Client: The target is a GreA/GreB family elongation factor from Pseudomonadota.

Target sequence: MTIQVPPPRKRGEQLEAKMSIENTTSPHRVKPSIVLSADDYERLSVLAHAARKQMPDLADELADEVGRARVLAKGEHPQHVVCMNSEVEFRDDTTGKIQRVTLVYPEHADILQRKVSVLTPVGTALIGLEEDSSITWETPNGEVRQLTVLLIPQPQPD

Starting minibinder sequence: GSEEAARLMRIYRRLLRPGGDRIIRRALRRRGIRLSDEEVAKIREYIRLLYDIYLLYNPEQIERQLEKLAEKHPEVREIVEVVIDYVKENQ

A model of the two together, with the target as the first chain:
Amino acid sequence: MTIQVPPPRKRGEQLEAKMSIENTTSPHRVKPSIVLSADDYERLSVLAHAARKQMPDLADELADEVGRARVLAKGEHPQHVVCMNSEVEFRDDTTGKIQRVTLVYPEHADILQRKVSVLTPVGTALIGLEEDSSITWETPNGEVRQLTVLLIPQPQPD
Amino acid sequence: GSEEAARLMRIYRRLLRPGGDRIIRRALRRRGIRLSDEEVAKIREYIRLLYDIYLLYNPEQIERQLEKLAEKHPEVREIVEVVIDYVKENQ
């Protein structure tokens, strides 16, 4: 892997208040380390690096999460963890709304199929979470909300 | 901007809560149109997708997703615009 985890964020601005409940590379992290398959770790590392020009803040957040991840051995697939290209059912704990989406790479985003890019605030919050995990995230309009992963449907063995 | 997106999301959420069907029907009755339950359900589903677009997608992706939705359901889009305008006028 050629992607380096960036140093801890040095922003002491409005984002500091946000970051007191979010994932950072410093010791006061809110988000626990996520779990990724080796495949997802490699592809997400490349994606985060490639996205820095277009979406620097979100790319940095994704790179931080990937760099902190517990990575499974090659060939191992985690159970009950949000993976790329799989469905996830989650609840918005603020509203009680339950949604089921498929987490995808950005080129496959499609509301009609409920495919949501990992390079979004909700997608970056969801990746690698286990069932029954909760996390805060900031909606695109600036609201801080909490979501809880309810179900990660397991793909059928081939 | 950001304020307009937040305003639209509040309108969509109001229309999606219990009682939203009544608002939808009222908006169209002012145009002399009575809606079937199936038509109201289609309108609510379109509004749900609008809400989800603003909630789950980056600002730069929103326009592309809105276009996909409108192309899929152009007649419903026109009705939904009438409903949204009604809510804006009758806060």

Consultant: Every structure and every shift in binding described here is a computed prediction, not a measurement.

Client: Choose one label for the binder variant with I53L, Y57F and E60H: beneficial, detrimental or neutral.

Consultant: Beneficial, by prediction, so it becomes the parent sequence for the next changes. In binder helix 3, Leu53 keeps the old contact with target Ile111. In the following loop, Phe57 gives up tyrosine's hydrogen bonds to the target backbone and its contact with target Val116, and lies against target Ala109, Asp110 and Ile111. In binder helix 4, His60 rests on target Gln54 and Met55, where glutamate only grazed Met55. That added packing may help, but no change is tested alone.

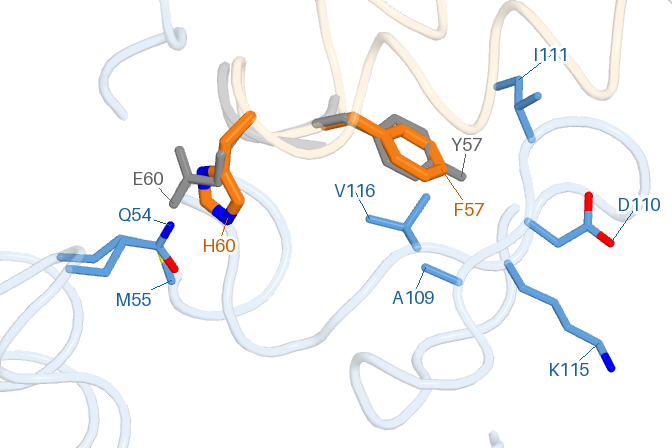
Y57F and E60H, with old side chains gray, new ones orange, and target residues including Gln54, Met55 and Ile111 blue. These views use one predicted model apiece and draw its polar contacts as dashes; the description keeps to bonds found in a majority of the models.

Client: Would a variant with R48Y, F57Y and N58T bind better or worse than the parent sequence?

Consultant: Far worse, the prediction says, with no reliable placement on the target. In the parent, binder Arg48 in helix 3 only brushes target Lys97, while Asn58 in the loop hydrogen-bonds to the backbone of target Leu119. The starting binder accommodates Tyr57, so suspicion leans toward the other two changes. Threonine may be too short to replace that bond.

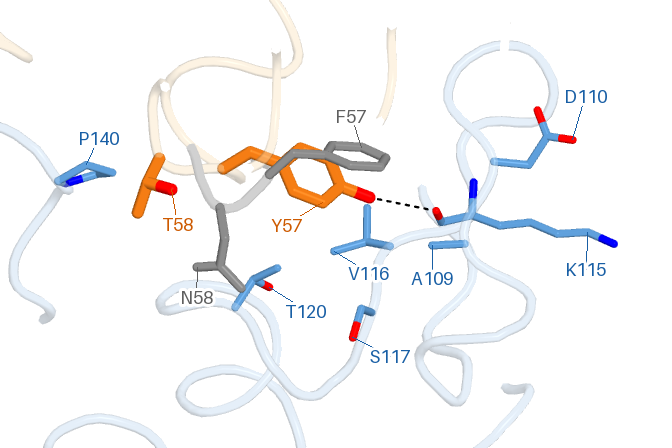
F57Y and N58T beside target Ala109, Asp110, Val116 and Thr120.

Client: Should Q65L with K68R be considered a gain-of-binding variant?

Consultant: No, it loses a great deal of predicted binding. Both positions are in binder helix 4. Arg68 preserves lysine's salt bridge to target Asp110. Binder Gln65, however, hydrogen-bonds to the backbone of target Ala109 and Ile111, which a leucine side chain cannot do. Losing those bonds is the likelier cause, and new packing elsewhere against target Val116 and Leu112 does not appear to compensate.

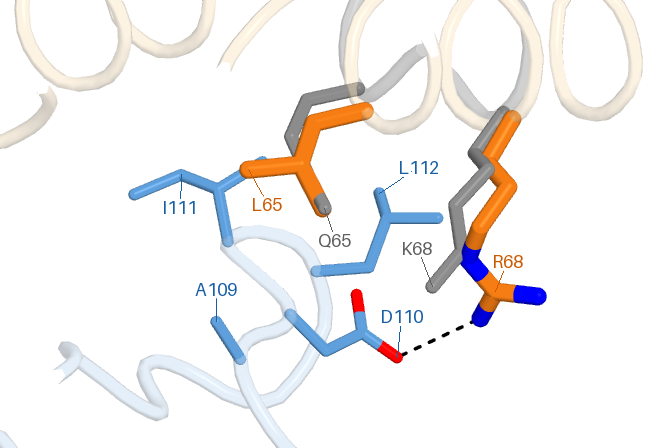
Q65L and K68R with target Ala109, Asp110, Ile111 and Leu112.

Client: Give me a call on L55V with Q65F: keep, cut or indifferent?

Consultant: Cut; predicted binding worsens sharply, and no trustworthy complex emerges. In the parent, Leu55 in binder helix 3 sits against target Trp137 and Thr139. Valine may fall short of them, while phenylalanine cannot make the hydrogen bonds of binder Gln65. Either could be responsible.

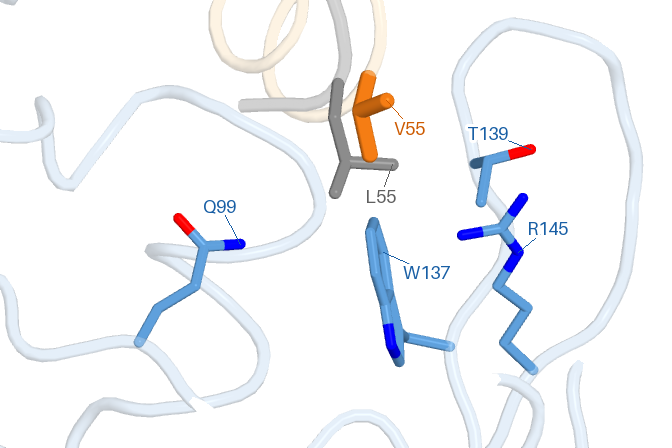
L55V near target Gln99, Trp137, Thr139 and Arg145.

Client: Do L49I and L69I make the binder stick better to the target?

Consultant: Yes, they improve predicted binding, and this variant becomes the parent sequence. Binder Leu49 in helix 3 and Leu69 in helix 4 only skim the target, whereas each isoleucine settles against both target Ile111 and Leu112. Isoleucine is the same size as leucine but branches nearer the backbone, so the pair probably offers a better-shaped seat for these hydrophobic side chains.

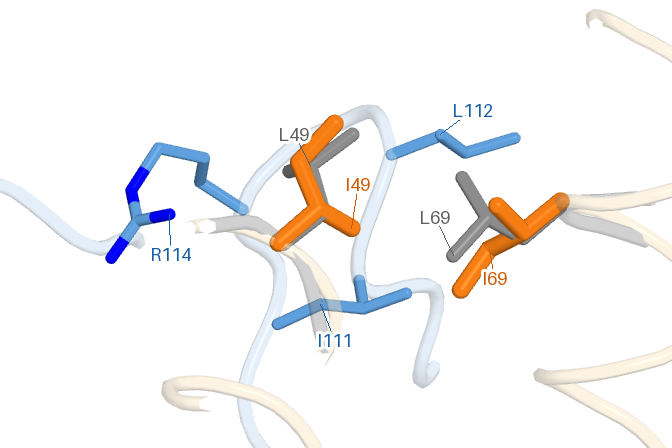
L49I and L69I around target Ile111, Leu112 and Arg114.

Client: Is the combination of Y54V, Q61R and K68H beneficial, detrimental or neutral?

Consultant: Strongly detrimental in the prediction. Binder positions 54, in helix 3, and 61, in helix 4, have only glancing contacts before and after. Binder His68 reaches target Leu112 but trades the salt bridge with target Asp110 for a hydrogen bond. Other contacts vanish too, including the hydrogen bond from binder Tyr51 to target Arg145. The lost charge pair and this wider loosening may both contribute.

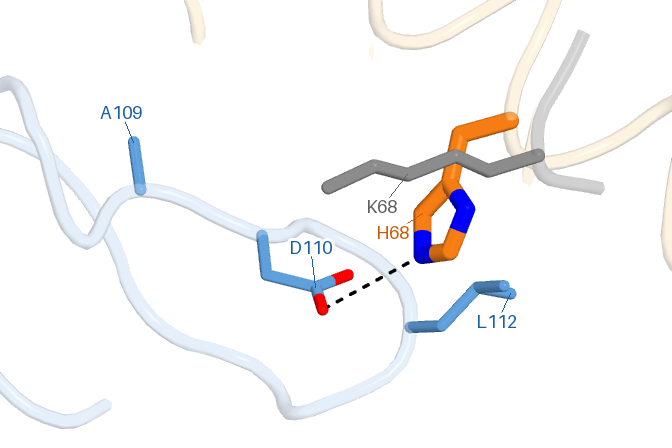
K68H next to target Ala109, Asp110 and Leu112.

Client: Would R13E, L55T and N58Y together bind better or worse than the parent sequence?

Consultant: Much worse, as modelled. In binder helix 1, Glu13 removes a positive charge near target Arg145 but finds no stable partner. Binder Tyr58 spreads over target Met55, Leu58, Pro121 and Pro140 without asparagine's backbone bond, and the small, polar Thr55 hardly reaches target Trp137. The new aromatic contacts seem insufficient to repay what is lost.

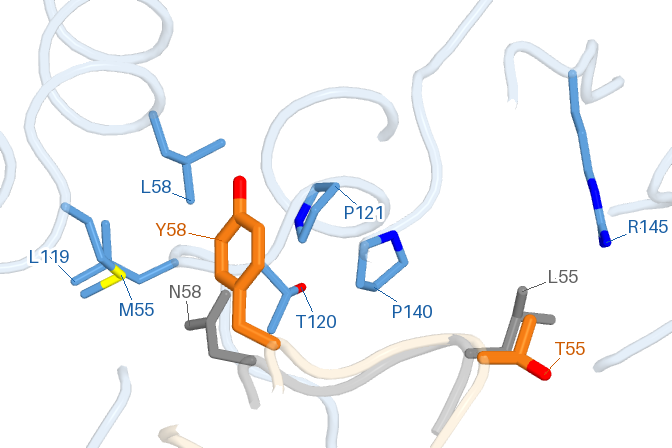
N58Y and L55T among target Met55, Leu58, Leu119, Pro121 and Pro140.

Client: Does D52N with Q65E count as a gain-of-binding variant?

Consultant: No, expected binding drops steeply, and the binder's position becomes uncertain. In the parent, Asp52 in binder helix 3 forms salt bridges with target Lys97 and Arg114 and a hydrogen bond with target Gln99. Asparagine lacks the charge for those bridges. Glutamate at binder position 65 lacks glutamine's hydrogen-bond donor and might also repel target Asp110. Similar shape probably cannot stand in for the original chemistry.

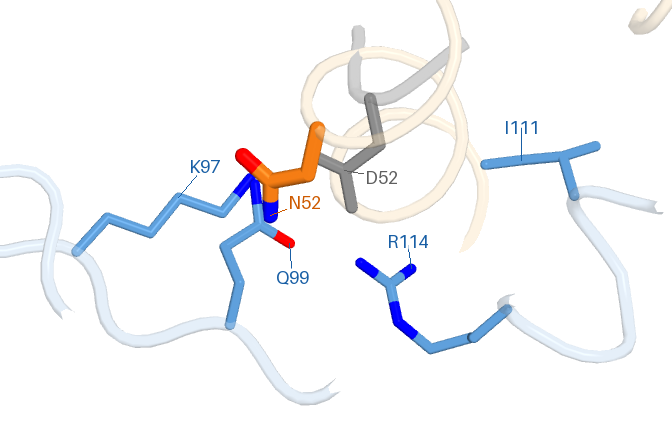
D52N laid onto the parent's pose, with target Lys97, Gln99 and Arg114.

Client: Keep, cut or indifferent for R48W, H60S and I69H?

Consultant: Cut; computed binding is far weaker. Binder Trp48 leans on target Lys97 and removes a like charge near target Arg114. But binder Ser60 loses histidine's hold on target Gln54 and Met55, and His69 keeps target Leu112 while losing Ile111. Binder Ile49 also parts from target Leu112, so the lost packing plausibly outweighs the gain.

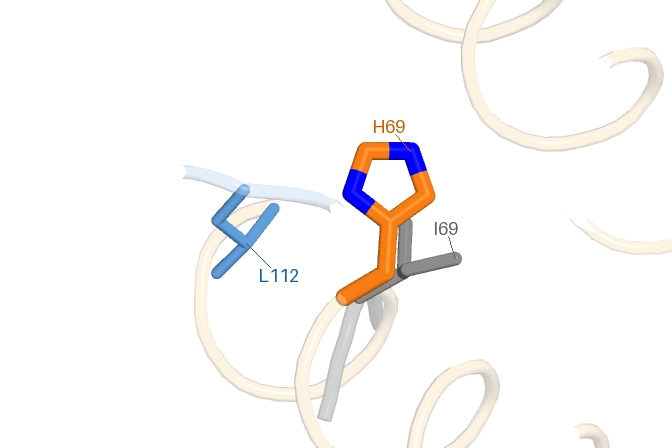
I69H beside target Leu112, with the old binder laid onto the new pose.

Client: Does the binder hold the target better with Y54F and L56S?

Consultant: No, predicted binding is much worse, with no dependable bound arrangement. In the parent, binder Tyr54 only grazes target Pro140, whereas Leu56 in helix 3 nestles against target Val116 and Val122. Putting a small, polar serine opposite two valines is the more likely problem.

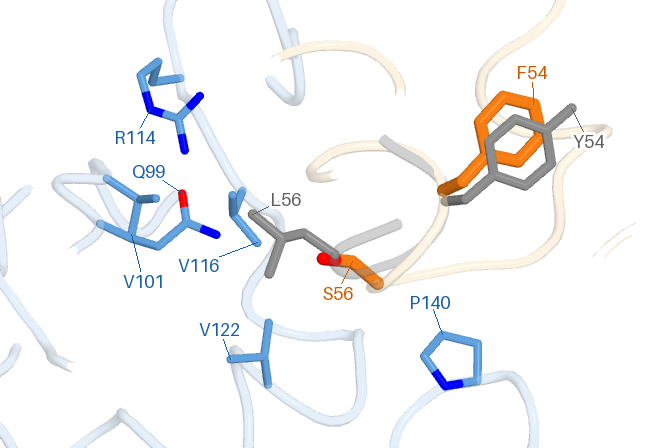
L56S and Y54F laid onto the parent's pose, near target Val116, Val122 and Pro140.

Client: Which label fits D52E with I69V: beneficial, detrimental or neutral?

Consultant: Detrimental, by a large predicted margin. Binder Glu52 still pairs with target Arg114 and touches Gln99, but the bridge to target Lys97 and the hydrogen bond to Gln99 are gone. The charge is unchanged, so the extra length may spoil the geometry. Meanwhile, the smaller binder Val69 loses target Ile111, and binder Ile49 loses target Leu112.

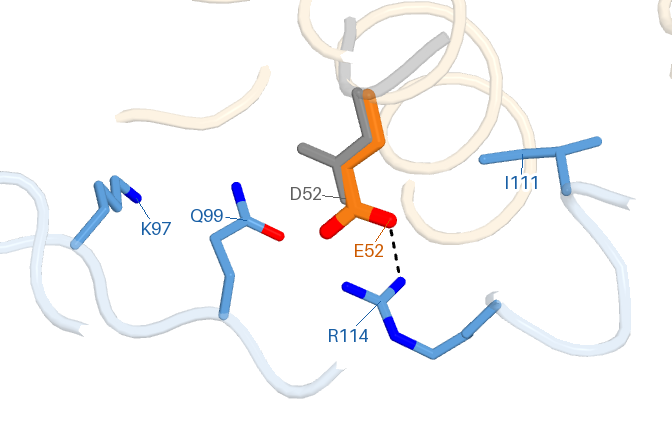
D52E with target Lys97, Gln99, Ile111 and Arg114.

Client: Against the parent sequence, is a variant with L53I, L56H and F57W better or worse?

Consultant: Far worse in predicted binding, and too uncertain in placement to read new contacts. Binder Ile53 simply restores the starting residue. His56 brings a polar ring to the site facing target Val116 and Val122, and Trp57 may be too bulky for phenylalanine's place beside target Ala109, Asp110 and Ile111. Those two are the likelier causes.

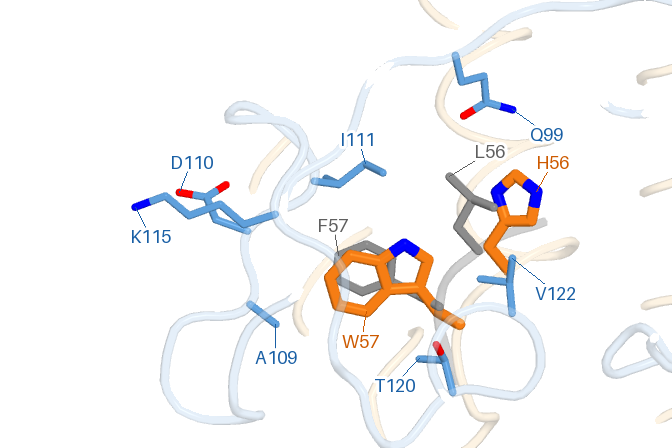
F57W and L56H near target Ala109, Asp110, Ile111 and Val122.

Client: Is R48Y with L55M a gain-of-binding variant?

Consultant: No, it is predicted to lose heavily, and no convincing complex forms. Methionine is hydrophobic but more flexible than binder Leu55, and may fit target Trp137 and Thr139 less well. R48Y also appears in an earlier variant that cannot be placed, so it is equally open to suspicion.

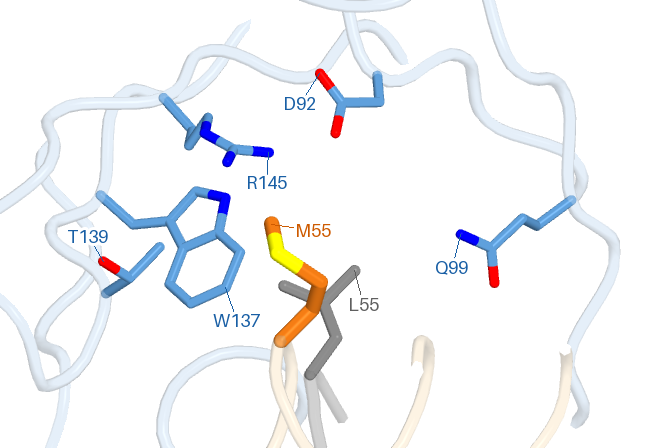
L55M beside target Trp137, Thr139 and Arg145.

Client: What is your call on Y51E, D52M and L55F: keep, cut or indifferent?

Consultant: Cut; modelled binding falls a long way. In binder helix 3, Glu51 exchanges tyrosine's hydrogen bond to target Arg145 for a salt bridge to target Lys97. Binder Met52 lies along target Gln99, Ile111 and Arg114 without aspartate's charge pairs, while Phe55 retains target Trp137 and Thr139. The bridge from binder Lys68 to target Asp110 also disappears, so a disrupted polar network is a reasonable explanation.

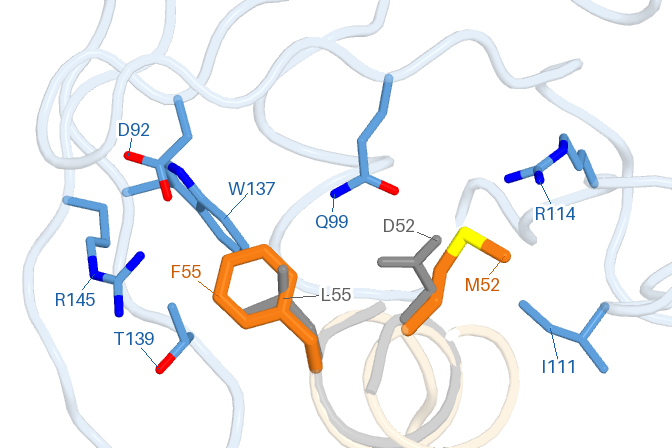
L55F and D52M with target Gln99, Arg114, Trp137 and Thr139.

Client: Do Y51R and L56I help the binder stick to the target?

Consultant: No, they make expected binding much worse, leaving no reliable docking position. Binder Arg51 would put a positive charge where tyrosine bonds to target Arg145, inviting repulsion. Binder Ile56 stays hydrophobic, but its branching may not suit target Val116 and Val122.

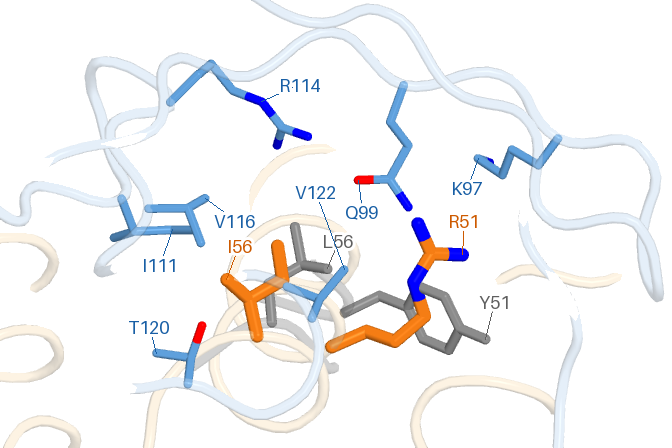
L56I and Y51R near target Lys97, Arg114, Val116 and Val122.

Client: Choose a label for Y51D, N58L and Q65T: beneficial, detrimental or neutral.

Consultant: Highly detrimental, as computed, and the binder shifts on the target. Its Asp51 has no lasting contact, its Leu58 meets target Thr120 and Pro121, and its Thr65 meets target Ile111. All three lose their hydrogen bonds to the target. Some new contacts form, but binder Asp52 loses target Arg114 and binder Leu55 loses target Trp137. The original bonds may help hold the binder in register.

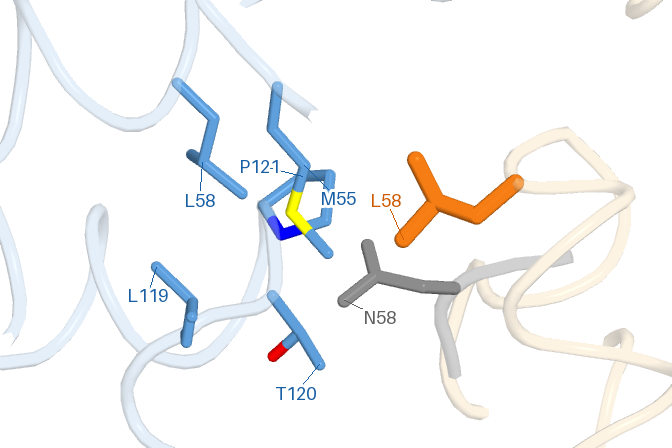
N58L beside target Leu119, Thr120 and Pro121.

Client: Would R48W, F57L and P59L bind better or worse than the parent sequence?

Consultant: Far worse, according to the prediction. Binder Trp48 again meets target Lys97, but Leu57 leaves the target patch of Ala109, Asp110 and Ile111 and only brushes Thr120 and Pro140. Losing the ring's packing may be costly. Binder position 59 has no persistent contact either way, though proline might help shape the start of helix 4.

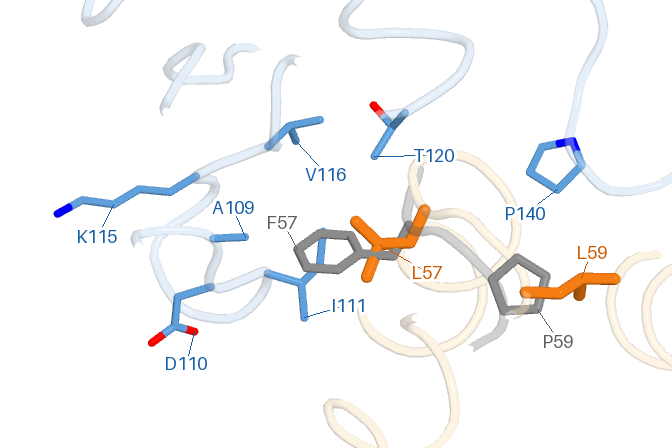
F57L and P59L with target Ala109, Asp110, Ile111, Thr120 and Pro140.

Client: Should M9I with I69V be considered a gain-of-binding variant?

Consultant: No, it loses predicted binding. In binder helix 1, Ile9 makes fuller contact with target Asn141 than methionine does. However, binder Val69 again loses target Ile111, and binder Ile49 again loses target Leu112. The drop is smaller than when I69V accompanies D52E, which suggests an added cost from Glu52, although Ile9 could also be softening the loss.

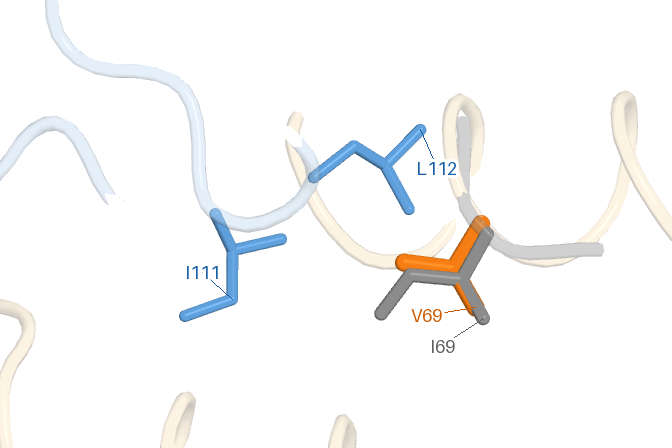
I69V next to target Ile111 and Leu112.

Client: Which design comes out best overall?

Consultant: The one carrying L49I, I53L, Y57F, E60H and L69I. It is predicted to bind better than the start, and its interface is modelled with confidence.

Final sequence: GSEEAARLMRIYRRLLRPGGDRIIRRALRRRGIRLSDEEVAKIREYIRILYDLYLLFNPHQIERQLEKIAEKHPEVREIVEVVIDYVKENQ

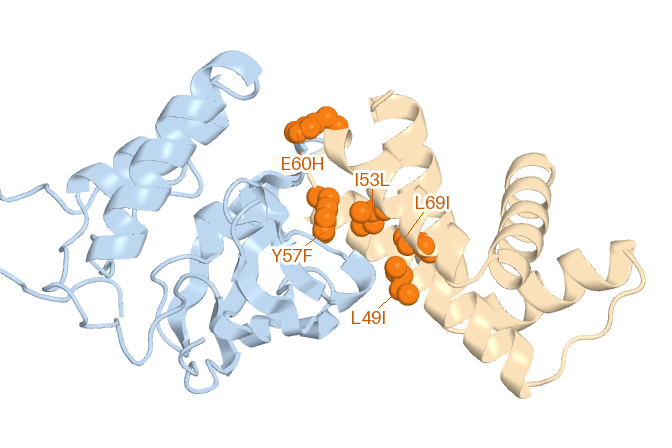
The final complex, with the target pale blue, the binder pale orange, and side chains that differ from the start as orange spheres.

Client: What does this target want from a binder?

Consultant: The predictions favor close hydrophobic packing around target Ile111 and Leu112, supplied by binder Ile49 and Ile69, with Leu53 and Phe57 also covering target Ile111. They favor leucine at binder position 55 against target Trp137 and Thr139, leucine at 56 against target Val116 and Val122, and histidine at 60 against target Gln54 and Met55.

The favored polar contacts run from binder Asp52 to target Lys97, Gln99 and Arg114, from binder Lys68 to target Asp110, and from binder Tyr51 to target Arg145. The amides of binder Asn58 and Gln65 bond to the target's backbone.

The predictions disfavor variants that replace those amides, alter the charge or length of binder Asp52, or put smaller or polar residues at the hydrophobic positions. Since the changes always come in groups, each single-position preference is an inference, but extra contacts at the edge repeatedly fail to offset losses at these sites.